Client: A loop histidine stands out at this site on archaeal anthranilate synthase, beside strands lined with valines. Here are the sequences.

Target: MRVAIIDCYDSFTYNLYQLVGQLGSVPLPIPCDAPLAEVRDQDPERIILSPGPGTPDESGICRHVIREYAGSIPILGVCLGHQTIVQTFGGRICRMPVPVHGKTSSIVHTGEGIFSGIPSPFTATRYHSLMADPASLPPGFQVRAVSSDDHCIMAVTHPDLGLTGVQFHPESIMTPVGRILVKNFLEESRGGV

Starting minibinder: YKKQIKELRKLLKELKKLGDKYPSNYVNLIILFTEAKIEKFQMYENGEIDERYMRKLIKKANKRIEDIYDYLAKYDKKLAKKVRKINKELLQ

Folding the sequences together gives this model.
Amino acid sequence: MRVAIIDCYDSFTYNLYQLVGQLGSVPLPIPCDAPLAEVRDQDPERIILSPGPGTPDESGICRHVIREYAGSIPILGVCLGHQTIVQTFGGRICRMPVPVHGKTSSIVHTGEGIFSGIPSPFTATRYHSLMADPASLPPGFQVRAVSSDDHCIMAVTHPDLGLTGVQFHPESIMTPVGRILVKNFLEESRGGV
Amino acid sequence: YKKQIKELRKLLKELKKLGDKYPSNYVNLIILFTEAKIEKFQMYENGEIDERYMRKLIKKANKRIEDIYDYLAKYDKKLAKKVRKINKELLQ
């Protein structure tokens, strides 16, 4: 399976690349400051939007990728990628009162979608100062997970558009279930017909 | 807090039935925050956290549930009325 990984220059994007390859797919890294045509040229079957520094406004082609491929192929946004998915459809991304820098949290979830077969709660790594505002989630988005430690939204889906966002880092060694989460994403049915 | 955990699980079932019938992110958030409360009560019962810390997290979850209910009441008054009784019992 061809998996485009839009690289927003996060220090852990290599872990995403390795994880996709270990699951038997072909990871295709594309810098977020590359032309959108490079994504089209790869003809991807899945898209992952990597973590990265900054805000969704600073995510390069991620917004354009989301707008072009939503509803046609599944997209997973990780950390910054999650925030960019939410903001692209009109959700607010706001500053946390207390940032999380390299800490784990307990994550409770609905058991649906990428969380199939995963215990609730589970432990995940977090690195972020921004979060999705729960009061402003756009139509069609569904909350799938929160942190039980600070109640921050940890996952959303838009089932009709094949969009999944996770605020935590499934690629981190301190997220033991991360392999299962990414495997479940890669095995999802394509959005649209 | 075993009795309170049992009561919260009953209310959670009612909320989940309502959310299945009337899909809403506000109901989903209330459900997830209620599950977070149950986890923290259970952690206390298991000796994993002390009572002071558990009560602090419960108080935060109750505030989140109240805030989300207030938003729901602003945008969908019919659904908010259906949630109201369940929501008040969840804030214990």

Consultant: That is the target's H151. Binder helix 2 lies against the strands, while helix 3 meets the loops carrying H151, P134 and A135. Every structure and outcome here is a computational prediction, not an assay result.

Client: Does swapping the binder's Y71 for alanine, Y71A, make it better or worse?

Consultant: Worse, by prediction, so the starting design remains our baseline. Y71, on helix 3, rests against target A135. With alanine there is no reliable binding pose, suggesting that a methyl group is too small to replace the ring.

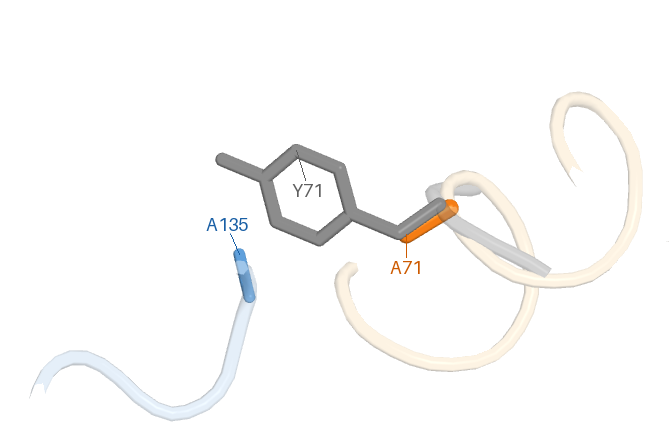
Y71A beside target A135, with the old side chain gray, the new one orange and the target's residues blue. These views use one predicted model apiece and draw its polar contacts as dashes; the text follows the consensus of the predictions, so the two can differ.

Client: Does L29K retain less affinity than the baseline?

Consultant: Yes, it is predicted to retain less. L29, on helix 2, sits against target V143, and lysine leaves the binder's placement uncertain. Burying a charge against that nonpolar side chain is probably costly.

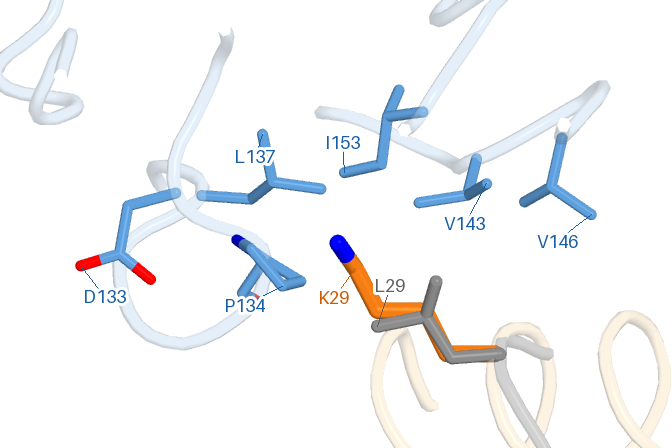
L29K laid onto the earlier design's pose, near target P134, L137, V143, V146 and I153.

Client: Briefly, what does K77P do for binding?

Consultant: It greatly improves predicted binding and becomes the baseline. Neither residue at this helix 4 position keeps contact with the target, so contacts don't explain the gain. Proline restricts the backbone and may steady the local fold.

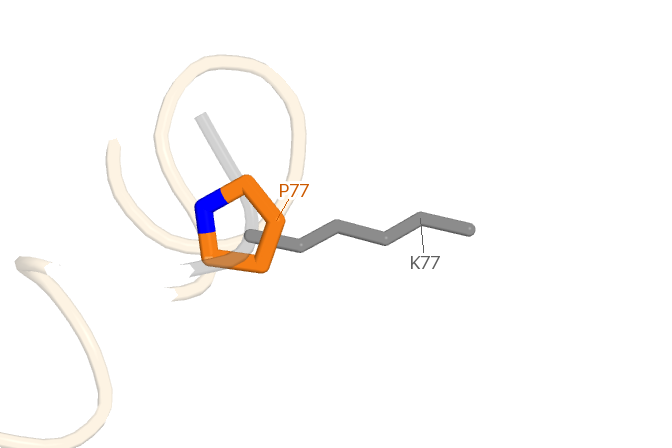
K77P, with no target residue close enough to be drawn.

Client: Could L29E cost the binder some grip?

Consultant: Yes, the modelled grip loosens sharply. Leucine's fit against target V143 gives way to an unsettled pose. A carboxylate would likely have to shed water there with little compensation.

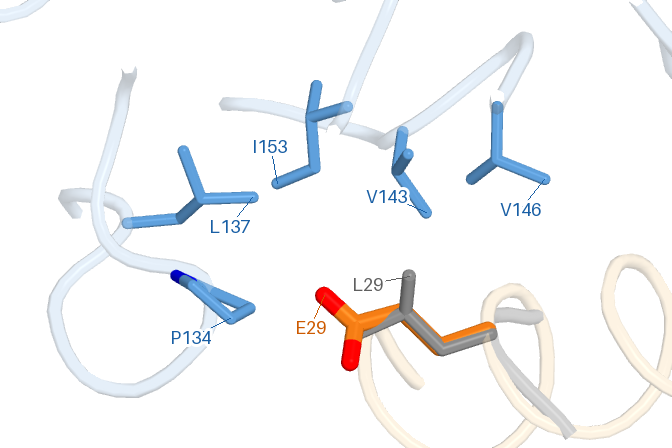
L29E laid onto the earlier design's pose, near target P134, L137, V143, V146 and I153.

Client: Would you judge L57D a better or a worse binder?

Consultant: Much worse in the predictions. L57, on helix 3, only grazes target D149 and H151, yet aspartate leaves no dependable pose. It may repel D149 or disturb the binder's own packing.

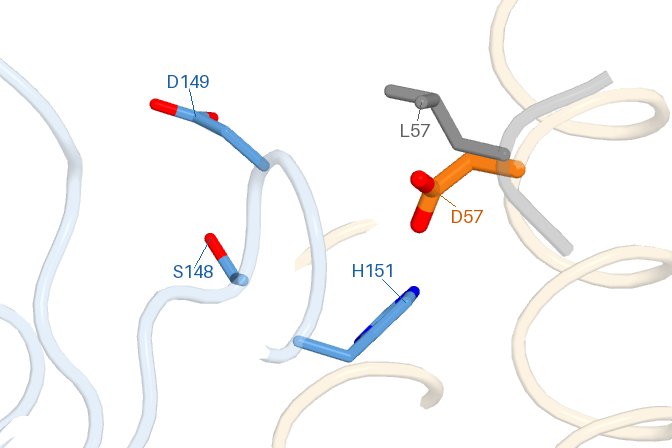
L57D with target S148, D149 and H151.

Client: Is there less affinity with D20K than with the baseline?

Consultant: No, more is expected, and the swap joins K77P in the baseline. This helix 1 position has no lasting target contact before or after. Reversing its charge might suit nearby target E112, but that is conjecture.

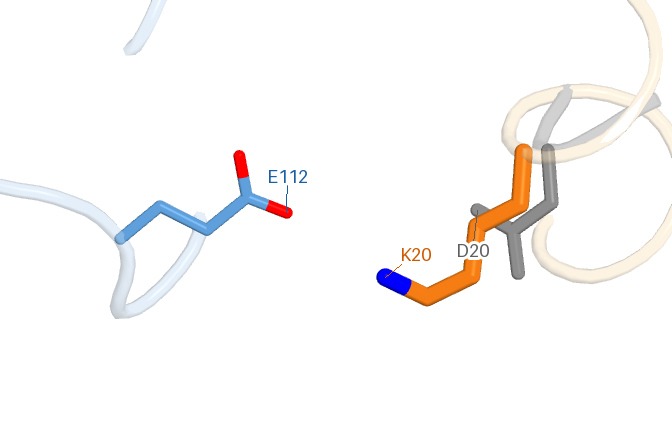
D20K with target E112.

Client: In short, how does K40L affect binding?

Consultant: It severely impairs computed binding. K40, on helix 2, packs against and hydrogen-bonds to target S148, and forms a salt bridge with D149. Leucine can supply neither polar interaction, which probably explains why no clear pose emerges.

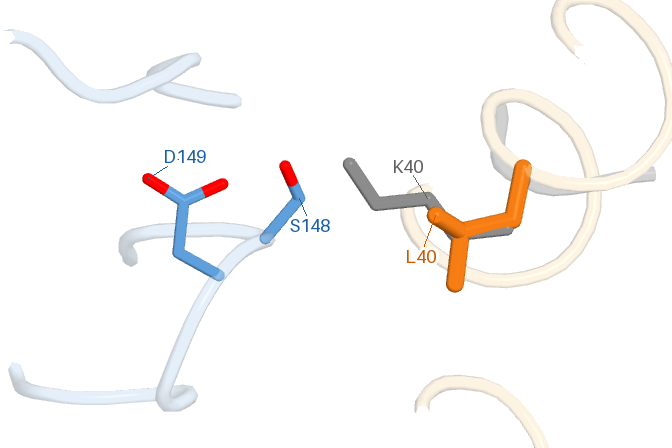
K40L with target S148 and D149.

Client: Might Y71F loosen the binder's hold?

Consultant: No, the predicted hold stays about the same, and the baseline keeps tyrosine. Phenylalanine also rests on target A135. Together with the alanine trial, this suggests that the ring matters and the hydroxyl is dispensable.

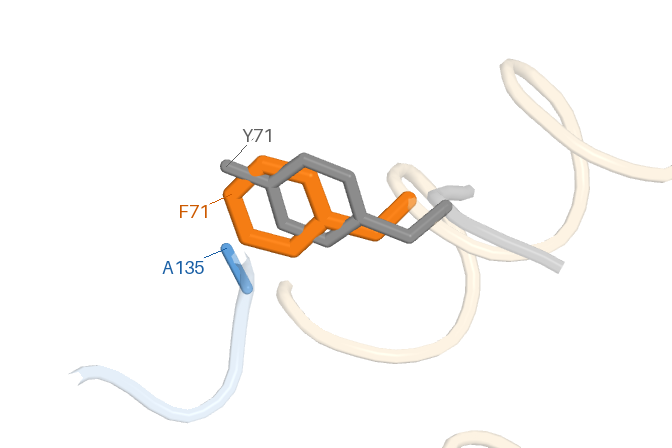
Y71F with target A135.

Client: Is the binder better or worse with F33P?

Consultant: Far worse, as modelled. F33, on helix 2, covers target V146 and H151, whereas proline merely brushes H151. Binder R64 gains a hydrogen bond to the H151 backbone, but binder L32 loses target V143 and binder A61 loses H151. Besides removing the ring, proline probably distorts the helix.

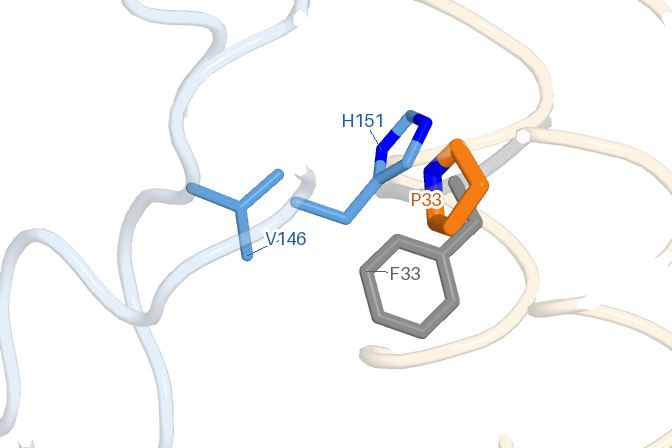
F33P with target V146 and H151.

Client: Does N25D keep less affinity than the baseline?

Consultant: Yes, far less is predicted, with no trustworthy pose. N25, on helix 2, hydrogen-bonds to the target backbone at F141 and V143 and leans on Q142. Aspartate has a similar shape but lacks the amide's hydrogen-bond donor, which that backbone likely needs.

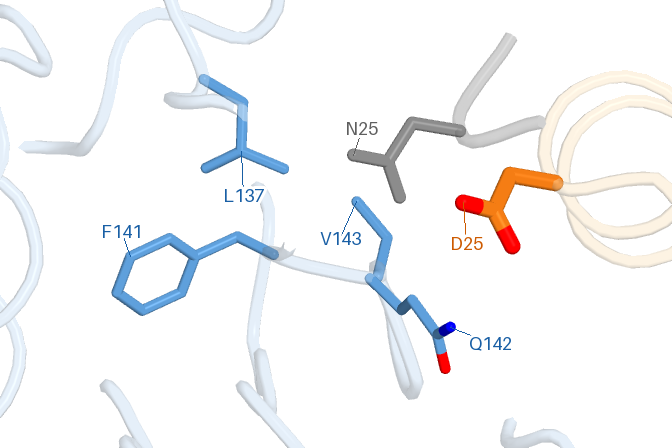
N25D with target L137, F141, Q142 and V143.

Client: Briefly, L29I and binding?

Consultant: It impairs predicted binding, although isoleucine still meets target V143. Binder N28 gains a hydrogen bond to the V143 backbone, while binder N25 loses its bond to target F141. Branching nearer the backbone may shift the fit, so being nonpolar seems insufficient.

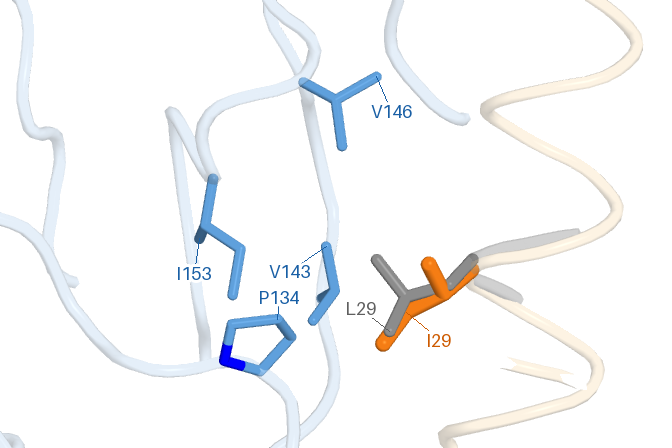
L29I with target P134, V143, V146 and I153.

Client: Could L29D weaken the grip?

Consultant: Yes, the computed grip weakens greatly. Where leucine nestles against target V143, aspartate yields no convincing arrangement. As with lysine and glutamate, charge appears unwelcome on this patch.

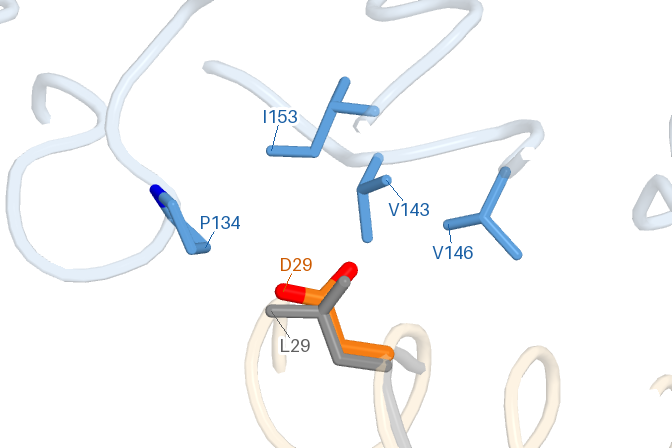
L29D laid onto the earlier design's pose, near target P134, V143, V146 and I153.

Client: Does R64Q give a better or a worse binder?

Consultant: A much worse one, the predictions say. Glutamine keeps arginine's contact with target H151, but A61, also on binder helix 3, loses its own. That modest change hardly explains the drop; arginine's reach or its charge near target D150 may matter.

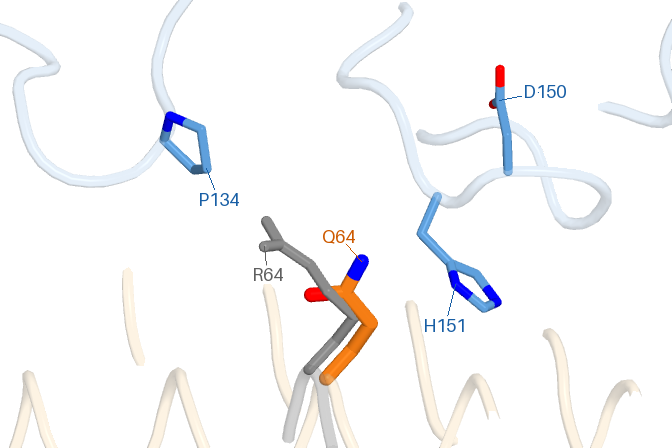
R64Q with target P134, D150 and H151.

Client: Does N25W fall below the baseline in affinity?

Consultant: Yes, far below in predicted affinity. Tryptophan lies against target P134, A135 and L137 instead of bonding to the F141 and V143 backbone. The new packing apparently cannot replace those hydrogen bonds.

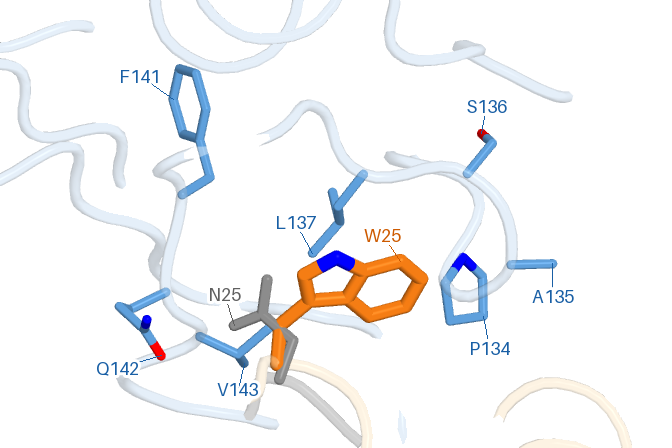
N25W with target P134, A135, L137, F141 and V143.

Client: What does N28T do to binding?

Consultant: It greatly improves modelled binding and enters the baseline. On helix 2, N28 only skims target Q142, V143 and R144, while threonine settles against V143. Binder N25 also gains packing on V143, though binder L32 loses it. Threonine's methyl group plausibly suits the valine.

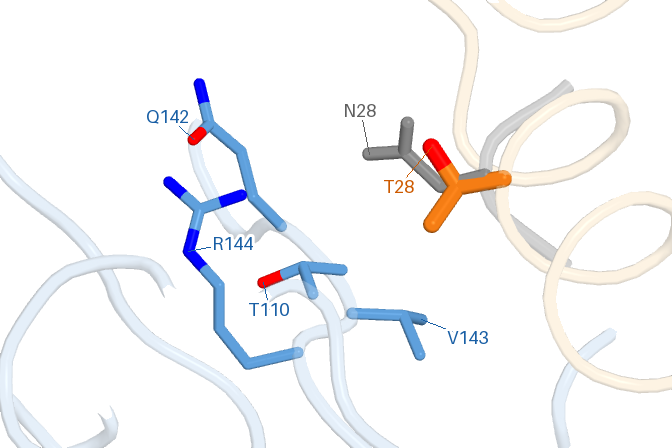
N28T with target T110, Q142, V143 and R144.

Client: Which design is best overall?

Consultant: D20K/N28T/K77P, which is predicted to bind far better than the start, with a confidently modelled interface.

Its sequence: YKKQIKELRKLLKELKKLGKKYPSNYVTLIILFTEAKIEKFQMYENGEIDERYMRKLIKKANKRIEDIYDYLAKYDPKLAKKVRKINKELLQ

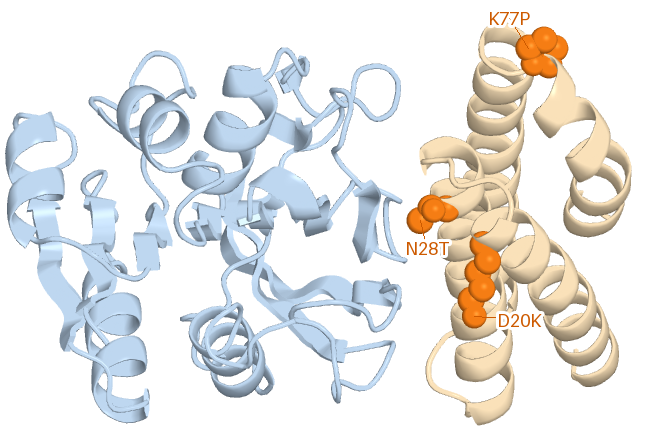
The whole final complex, with the target pale blue, the binder pale orange and the D20K/N28T/K77P side chains as orange spheres.

Client: So what does this target want from a binder?

Consultant: On helix 2, the predictions favor an amide at N25 for the target's F141 and V143 backbone, with compact T28 and nonpolar L29 against V143. They also favor the F33 ring over target V146 and H151, and positive K40 at target S148 and D149. Binder L32 and A36 add packing, and E39 hydrogen-bonds to target S106 and S148, though no trial tests those positions.

On helix 3, they favor R64 beside target H151, leucine over aspartate at 57, and tyrosine or phenylalanine at 71 against target A135. Binder K20 and P77 appear to help without steady target contact.

They disfavor charge or isoleucine at binder position 29, aspartate or tryptophan at 25, proline at 33, alanine at 71, and the neutral swaps tried at 40 and 64.